# Substitutions in a minibinder against an ArsR-type protein

The starting design was a helical minibinder of 81 residues, set against an HTH arsR-type domain-containing protein from Actinomycetes. The structures are computed, and every effect on binding described here comes from calculation rather than experiment.

Target sequence: MATKPSKTDRALASVTRMAVLDALRRANEPMTVQQIAEELGLHPNTIRFHLGRLAQADLVREDQADPTGPGRPRMVYTAAPATKGAEQETAYRLLAEILASYLAETSPSPAAVATAAGQEWGRYLVERPAPFAKMTREEAIDRVLAMLAQLGFEPELDGGRLLLRACPFRAVADRRPDVTCSVHLGLMRGALAEMGAPVEIVNLQPFSAPHPCVANLSESDASHAEAGPART

Starting design: RRFSPHSKYGFAIRYLARYIRRNSGSPEFDPLLRFLEEFADSISSNDDSSSSDDSDELVADAIQLLLFFSTGNRDIFRRLA

Predicted complex (target, then binder):
């Protein structure tokens, strides 16, 4: 009785099928299982499995090479013509998904690493204020909204909350919301830190359809804690 | 042959990194993609690498770069280069 493969195992298998199909499309002539296995550095049984799936989907054809020769006929495979345009963006998405799965399974703190990476990018995506310029709460929030809009998040300010109504990482976010939410948190914190902003992200409520990711902003006038009368 | 809990990722990372290098036309990514190929080789060979903290940071950076590319928001990336 076979167990159901994990989401990670399905993603890995999808990459292997993509590689088999790509090898056939790059070849000038039909290939055997052994030739594909040697080119990809994979076991022939793995190749046979994926060729079966591709044949069921009508993406490859199986033919006999030289059926009149002695011994068992050798089976060769050719690919159906490629559909243009989508394969490169699919490769980016699959690699991101595979790396996120690797990080989630192997890192002792995947959320912290993802947040730190987001912070580096957030710091880089905003301009530092001019020397001696004071960054106000409203100006900092406006710049974060502008950054998020340029990245495709469709941000909205609602009181003390930033709502991220769209996600440019949607395909990965649906499968790895923990990593994606940590990247979002990092981006906002990095941008606020780079600007020297008098506002922080207190926490992030992760995406949960139909509800967007929600970042809660700190309140009040934190820039004057030491100068004020202290008791309120 | 010894089993590494990370070895199942090796082929996929290596293949995709090579595919992207072959097809991207964007040489500014070559150092990161070469890192990913070398990284894939290290986890495929059953290397016992305890220096994963630095690798994790580069993997996280690669995730973000690839996510931006997958969405078509490539103009932001030019500011990072």
């Amino acid at each position: 009785m076979a167990t159901k493969p994990s989401k990670t195992d399905r993603a890995l298998a999808s990459v292997t099928r993509m590689a088999v199909l790509d090898a056939l499309r790059r070849a000038n002539e039909p290939m055997t299982v052994q030739q594909i296995a040697e080119e990809l550095g994979l076991h022939p049984n793995t190749i046979r499995f994926h060729l079966g799936r591709l044949a069921q989907a009508d993406l490859v054809r199986e033919d006999q090479a030289d059926p009149t020769g002695p011994g068992r006929p050798r089976m060769v495979y050719t690919a159906a013509p490629a559909t243009k345009g989508a394969e490169q963006e699919t490769a980016y998405r699959l690699l991101a998904e595979i790396l996120a799965s690797y990080l989630a399974e192997t890192s002792p703190s995947p959320a912290a690493v993802a947040t730190a990476a987001g912070q580096e990018w957030g710091r880089y995506l905003v301009e530092r204020p001019a020397p001696f310029a004071k960054m106000t709460r409203e100006e900092a929030i406006d710049r974060v909204l502008a950054m998020l809009a340029q990245l495709g998040f469709e941000p909205e300010l609602d009181g003390g909350r930033l709502l991220l109504r769209a996600c440019p990482f949607r395909a990965v976010a649906d499968r790895r919301p923990d990593v994606t939410c940590s990247v979002h948190l990092g981006l906002m914190r990095g941008a606020l830190a780079e600007m020297g902003a008098p506002v922080e992200i207190v926490n992030l409520q992760p995406f949960s359809a139909p509800h967007p990711c929600v970042a809660n902003l700190s309140e009040s006038d934190a820039s004057h804690a030491e100068a004020g009368p202290a008791r309120t | 042959r010894r089993f590494s809990p990370h070895s199942k990722y090796g082929f996929a990372i290596r293949y995709l990194a090579r595919y992207i290098r072959r097809n991207s036309g964007s040489p500014e990514f070559d150092p990161l993609l070469r890192f990913l190929e070398e990284f894939a080789d290290s986890i495929s060979s059953n290397d016992d690498s305890s220096s994963s903290d630095d690798s994790d940071e580069l993997v996280a950076d690669a995730i973000q770069l690839l996510l931006f590319f997958s969405t078509g928001n490539r103009d932001i990336f030019r500011r990072l280069a």

The binder rested mainly on its first and fourth helices. Helix 1 laid Ala12, Ile13, Leu16 and Ile20 along a nonpolar target surface that included Val15, Ala91, Leu95 and Ile98. Near its ends, binder Lys8 and Arg22 formed salt bridges with target Glu105 and Asp22, respectively. Helix 4 ran past target Val113, Leu99, Trp121, Tyr92 and Phe169, with support from binder helices 2 and 5. Each step changed the binder and was compared with the working design, the best one up to that point.

## Step 1: L16Y and A81M

Binder Leu16, in helix 1, sat among target Val15, Ala91, Leu94 and Leu95, while the terminal Ala81 grazed target Tyr124. With both replaced, the design ranked far worse and was dropped.

Tyr16 hydrogen-bonded to the target backbone at Val15 and Ala19 but left Leu94, and Met81 reached target Trp121. Nearby, binder Ile20 lost target Ala91 and Leu95. The bulky phenol may have disturbed packing along helix 1, although its effect was not separated from that of Met81.

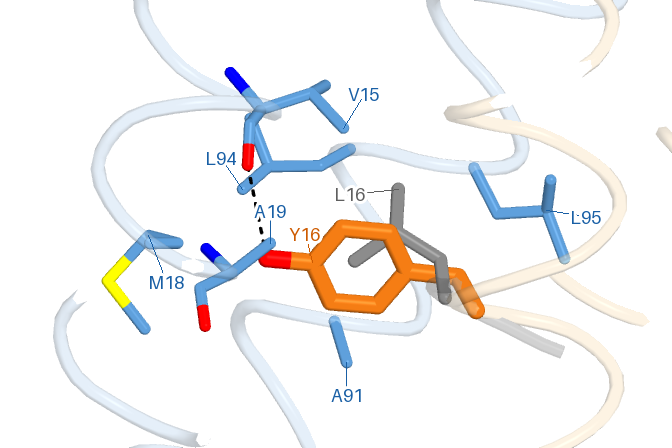
L16Y near target Val15, Ala91, Leu94 and Leu95, with the old side chain gray, the new one orange and target residues blue. Dashes in these pictures mark polar contacts in a single prediction; the discussion ignores those that don't recur across predictions.

## Step 2: G25E and Q64I

Binder Gly25 lay in a loop without lasting target contact. Gln64, in helix 4, touched target Ala117, Trp121 and Val183 and hydrogen-bonded to the Ala117 backbone. By the model, the variant was more likely to bind, and it became the working design.

Ile64 kept those neighbours without the hydrogen bond, while Glu25 stayed free. Binder Asp61 gained a hydrogen bond to target Trp121, and Ile63 reached target Leu103. Isoleucine plausibly suited this nonpolar patch because burying an amide costs it favourable interactions with water, but neither substitution was tested alone.

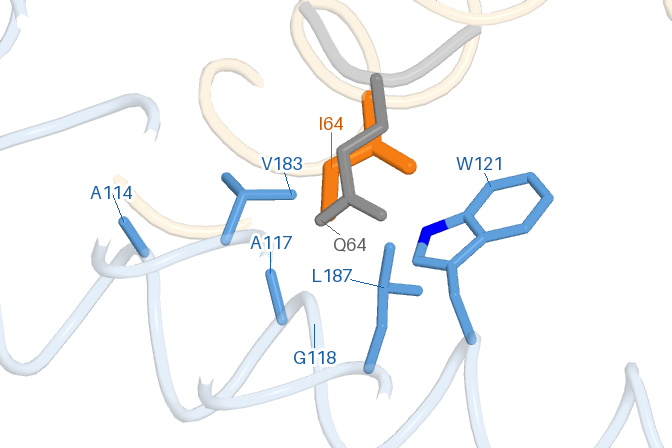
Q64I beside target Ala117, Trp121 and Val183.

## Step 3: R22E and V59T

Binder Arg22 paired with target Asp22 but also lay near the like-charged Arg26. Val59, in helix 4, rested on target Leu99. The ranking hardly moved, and the working design stood.

Glu22 lost the salt bridge and only brushed target Arg26, while Thr59 preserved valine's contact. Removing an attraction and a repulsion together may have evened out.

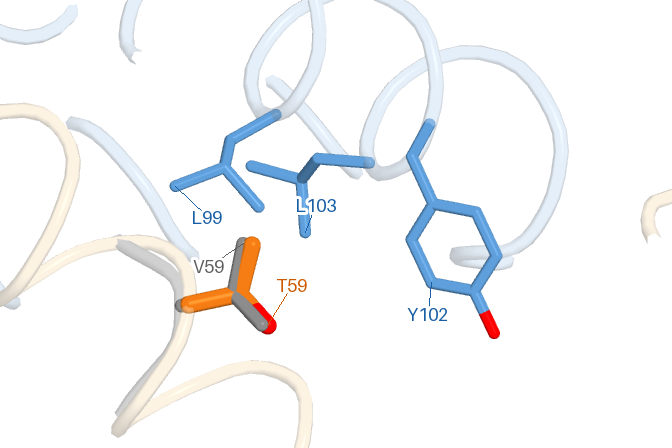
V59T near target Leu99, Tyr102 and Leu103.

## Step 4: N23L and F77Y

At the end of binder helix 1, Asn23 skimmed target Gln88, and in helix 5 Phe77 leaned on target Trp121. This pair ranked about level with the working design and was not kept.

Leu23 settled against target Gln88 with a backbone hydrogen bond, whereas Tyr77 had no stable partner. A gain at one site may have offset a loss at the other.

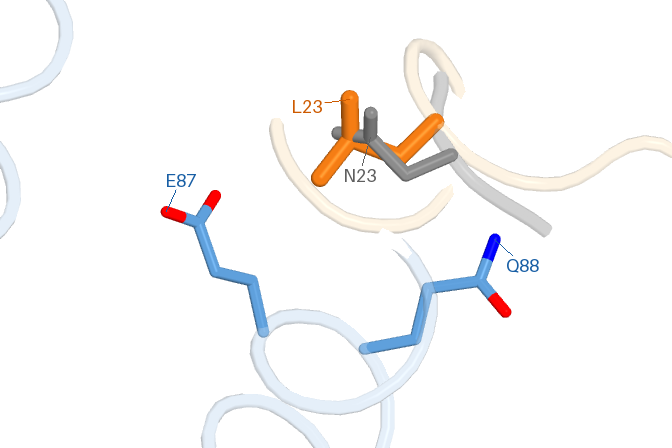
N23L beside target Glu87 and Gln88.

## Step 5: F11I and I20L

In binder helix 1, Phe11 covered target Thr16, Ala19, Leu40 and Leu42, and Ile20 met target Ala91, Tyr92 and Leu95. Predicted binding was essentially unchanged, so neither substitution advanced.

Ile11 fell out of regular contact and Leu20 lost target Leu95, which binder Leu36 picked up. The patch under the phenylalanine apparently mattered less than its breadth suggested, unless other contacts compensated.

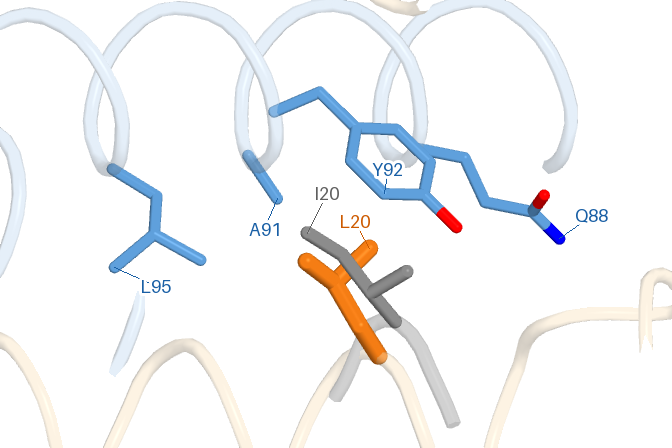
I20L near target Ala91, Tyr92 and Leu95.

## Step 6: L66A and S70A

These positions lay a turn apart on binder helix 4. Leu66 contacted target Tyr92, Leu95 and Ala96, while Ser70 by now only grazed target Tyr92 and Arg93. The double alanine ranked better and was carried forward.

Ala66 retained target Leu95 and Ala96, and Ala70 sat against Tyr92 and Arg93. Binder Leu36 gained target Leu95 as Ile13 lost it, and binder Val59 gained target Leu103. Small, helix-favouring side chains may have let helix 4 seat more snugly, though the contribution of each is unknown.

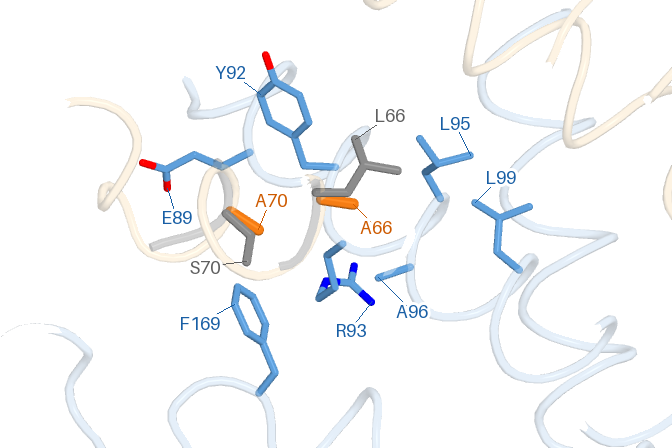
L66A and S70A facing target Tyr92, Arg93, Leu95 and Ala96.

## Step 7: R22Y and D56V

Binder Arg22 still bridged to target Asp22 beside Arg26, and Asp56, early in helix 4, touched target Leu103 and Val113. The model found the variant about as likely to bind, and it was set aside.

Tyr22 made no persistent contact, and Val56 held only target Val113. As in step 3, the salt bridge seemed dispensable, perhaps because the neighbouring repulsion disappeared with it.

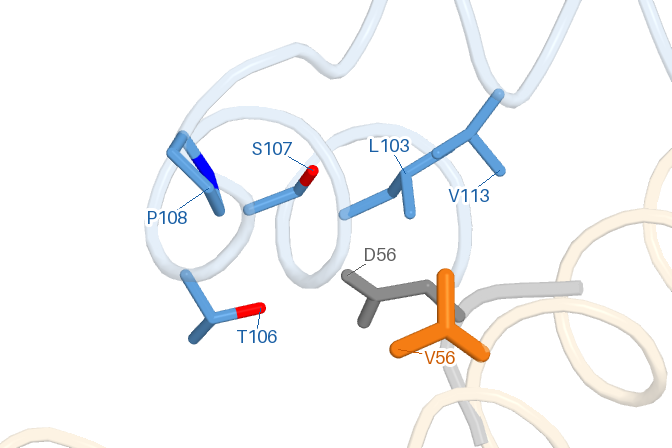
D56V near target Leu103, Ser107 and Val113.

## Step 8: L16F and N73L

Binder Leu16 occupied its site between target Val15, Ala91, Leu94 and Leu95, and Asn73, in helix 5, touched target Leu151. The result ranked worse, leaving the working design in place.

Phe16 kept leucine's partners and added target Met18, and Leu73 stayed on Leu151. However, binder Tyr15 lost target Val15 and Met18, and binder Lys8 lost its salt bridge. The ring may have crowded helix 1, though a cost from N73L could not be excluded.

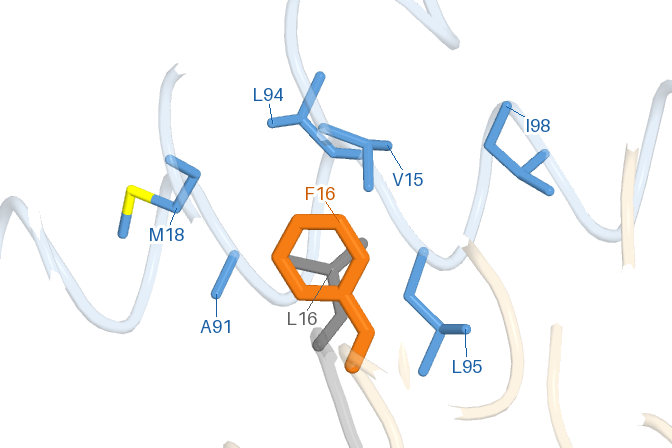
L16F among target Val15, Met18, Ala91, Leu94 and Leu95.

## Step 9: H6D and Y19R

His6, in the binder's opening loop, lay against target Tyr102 and Thr106. Tyr19, in helix 1, touched target Met18, Asp22 and Ala91 and hydrogen-bonded to Glu87. No appreciable change in rank followed, and the pair was not adopted.

Asp6 disengaged, while Arg19 kept target Met18 and formed a salt bridge with Glu87. That charge pair may have made up for the lost packing.

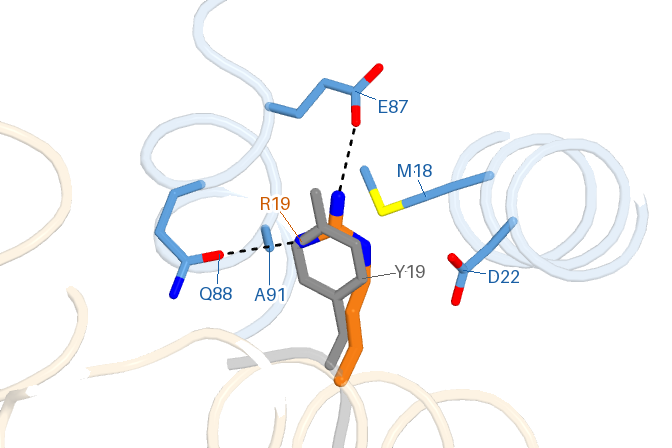
Y19R near target Met18, Asp22 and Glu87.

## Step 10: L16H and N73L

Histidine replaced binder Leu16 amid target Val15, Ala91, Leu94 and Leu95, and leucine again replaced Asn73 beside target Leu151. This design was less likely to bind, by the model, and was discarded.

His16 reached the same residues as phenylalanine had, and Leu73 kept its neighbour. Binder Tyr15 lost target Val15, and Tyr19 lost target Met18. Tyrosine, phenylalanine and histidine had each come with losses nearby, suggesting that flat rings fitted position 16 poorly whatever their polarity. Still, N73L was shared with step 8 and remained a possible cause.

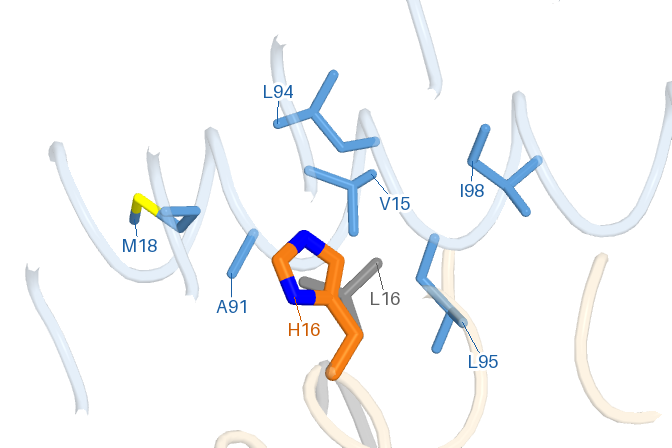
L16H among target Val15, Met18, Leu94 and Leu95.

## Step 11: A12F and A60L

Binder Ala12, in helix 1, faced target Val15 and Ile98, and Ala60, in helix 4, faced target Val113. Enlarging both made the design rank worse, so the alanines stayed.

Phe12 touched target Leu12 and Val15 but left Ile98, while Leu60 spread over target Leu103, Val113, Ala114 and Ala117. Binder Lys8 lost its salt bridge, and Phe11 lost target Thr16 and Ala19. Either larger side chain could have wedged closely fitting surfaces apart, despite gaining neighbours of its own.

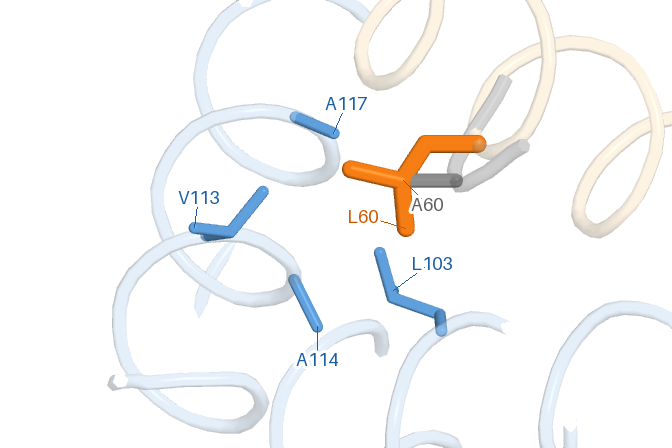
A60L beside target Leu103, Val113, Ala114 and Ala117.

## Step 12: S44E and D56P

Ser44, in binder helix 2, had no regular target partner, while Asp56 lay on target Leu103 and Val113. The variant ranked much as the working design did and did not replace it.

Glu44 remained unengaged, and Pro56 kept only target Val113. Proline was probably tolerated because the position lay near the start of a helix, where its missing backbone hydrogen matters less.

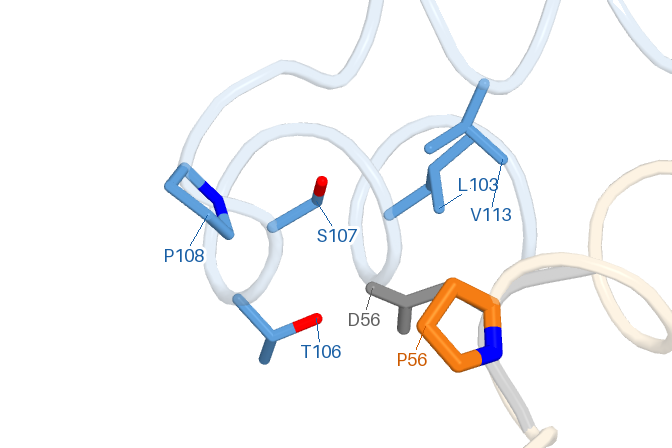
D56P near target Leu103, Pro108 and Val113.

## Step 13: D61R and L80V

Binder Asp61, in helix 4, hydrogen-bonded to target Trp121, and Leu80, in helix 5, touched target Tyr124. Modelled binding stayed about the same, and both original residues were retained.

Arg61 lay against target Ala117 and made a backbone hydrogen bond with Trp121, while Val80 lost contact. Tolerance of the charge reversal suggested that position 61 did not need an acid.

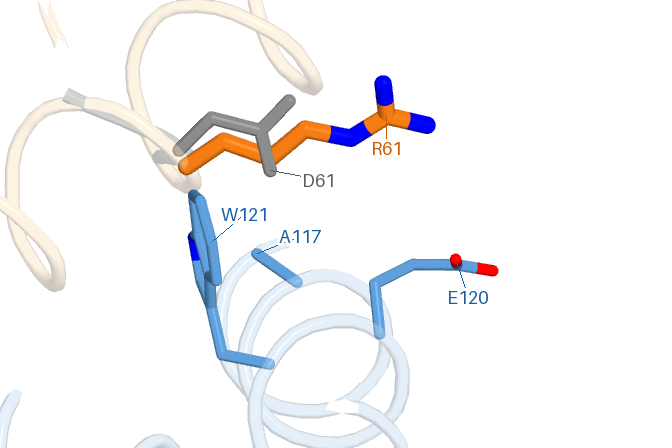
D61R beside target Ala117, Glu120 and Trp121.

## Step 14: Y15H and S50D

In binder helix 1, Tyr15 covered target Val15, Met18, Ala19 and Asp22, hydrogen-bonding to the last. Ser50, in helix 3, scarcely reached target Tyr102. The substitutions made little difference to the rank and were left behind.

His15 gave up target Met18 and the hydrogen bond, and Asp50 had no lasting contact. The smaller ring appeared to preserve enough of the packing.

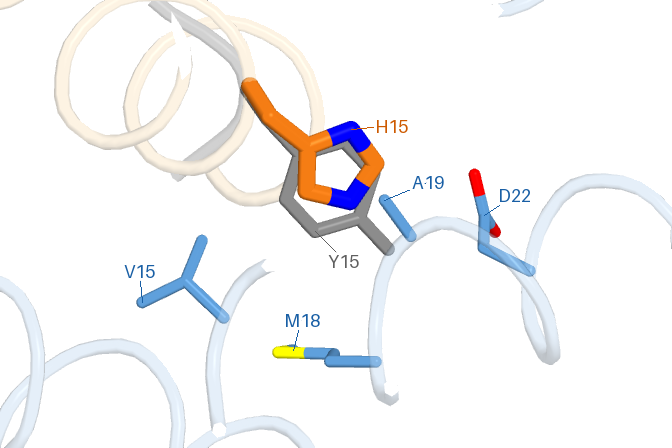
Y15H against target Val15, Met18, Ala19 and Asp22.

## Step 15: E57K and V59T

On binder helix 4, Glu57 lightly touched target Val113, and Val59 met target Leu99 and Leu103. By the model, binding was about as likely as before, and the working design was unchanged.

Lys57 formed a salt bridge with target Glu120, while Thr59 traded target Leu99 for Tyr102. Since V59T had also appeared in a neutral step earlier, the bridge probably added little, as is common for charge pairs exposed to water.

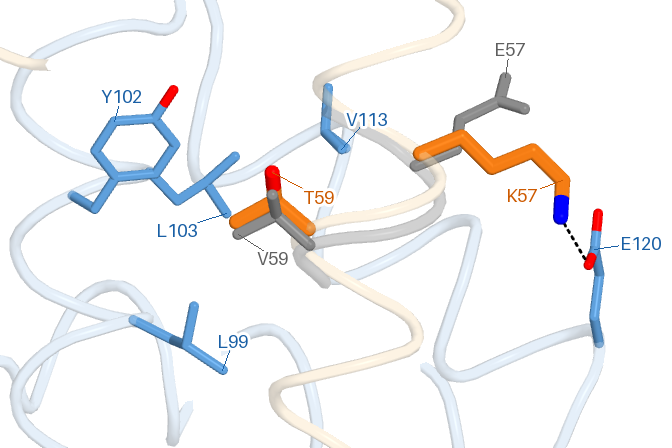
V59T and E57K near target Leu99, Tyr102, Leu103 and Glu120.

## Step 16: D56Q and L65A

Binder Asp56 bordered target Leu103 and Val113, and farther along helix 4, Leu65 rested on target Trp121. The outcome was a near tie in rank, and the variant went no further.

Gln56 kept target Leu103, left Val113 and hydrogen-bonded to Ser107. Ala65 still touched target Trp121, now joined by binder Phe68. With valine, proline and glutamine all accommodated, position 56 looked permissive.

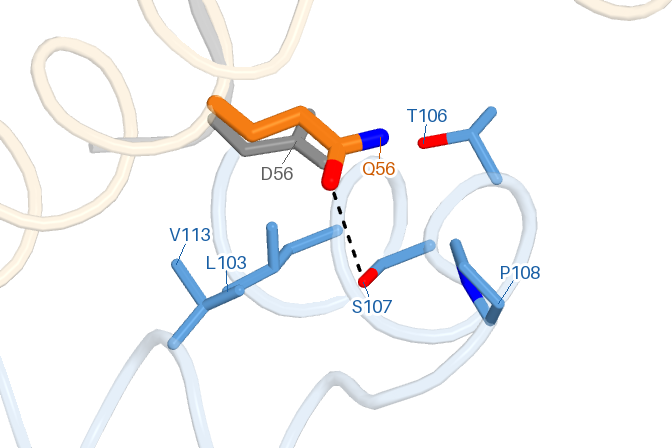
D56Q near target Leu103, Ser107 and Val113.

## Step 17: Y9F and A62G

Binder Tyr9, in helix 1, lay among target Thr8, Ile98, Ser101, Tyr102 and Glu105, hydrogen-bonding to the glutamate. Ala62, in helix 4, just reached target Leu99. The ranking held roughly steady, and neither substitution was taken up.

Phe9 lost the hydrogen bond and target Ile98 but kept its other neighbours, and Gly62 remained marginal. The ring at position 9 seemed sufficient without its hydroxyl.

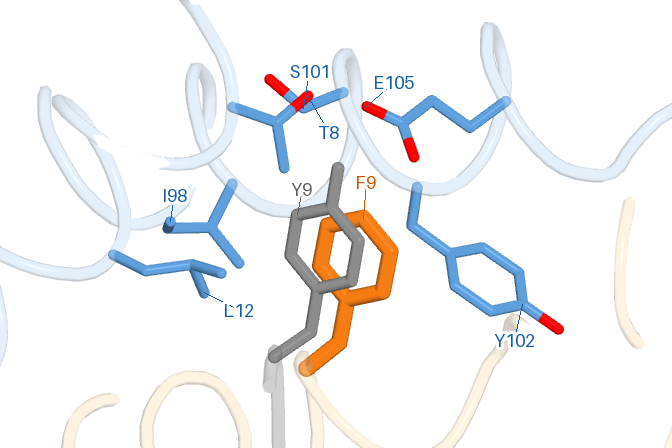
Y9F among target Thr8, Ser101, Tyr102 and Glu105.

## The final design: G25E, Q64I, L66A and S70A

The best design overall was the one reached in step 6. It ranked better than the start, and its interface was predicted with confidence.

Final sequence: RRFSPHSKYGFAIRYLARYIRRNSESPEFDPLLRFLEEFADSISSNDDSSSSDDSDELVADAIILALFFATGNRDIFRRLA

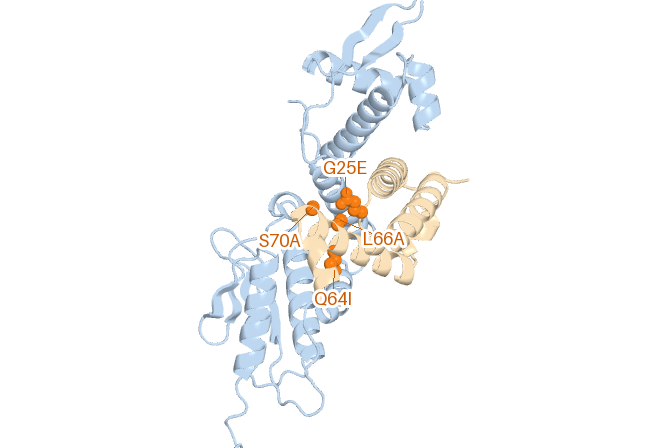
The whole final complex, with the target pale blue, the binder pale orange and the side chains from G25E, Q64I, L66A and S70A as orange spheres.

## What this target wants from a binder

The predictions favoured two closely seated, largely nonpolar helical faces. On binder helix 1, that meant a small residue at position 12 and leucine at 16, against target Val15 and the stretch from Ala91 to Ile98. Binder Ile13 and Ile20 extended this face, flanked by rings at 9 and 15 whose hydrogen bonds appeared optional.

On binder helix 4, the preferred combination placed isoleucine at 64 against target Ala117, Trp121 and Val183, and alanines at 60, 66 and 70. Binder Ile63, Leu67 and Phe68 supplied further hydrophobic packing but were never varied. Because substitutions came in pairs, each single-position preference is an inference, and Glu25 may have contributed without touching the target.

The predictions argued against rings at binder position 16 and against enlarging 12 and 60 together. Variants that altered charges at 19, 22, 56, 57 or 61 ranked about the same. Overall, the model favoured side chains that fitted the available space over bulkier ones or extra salt bridges.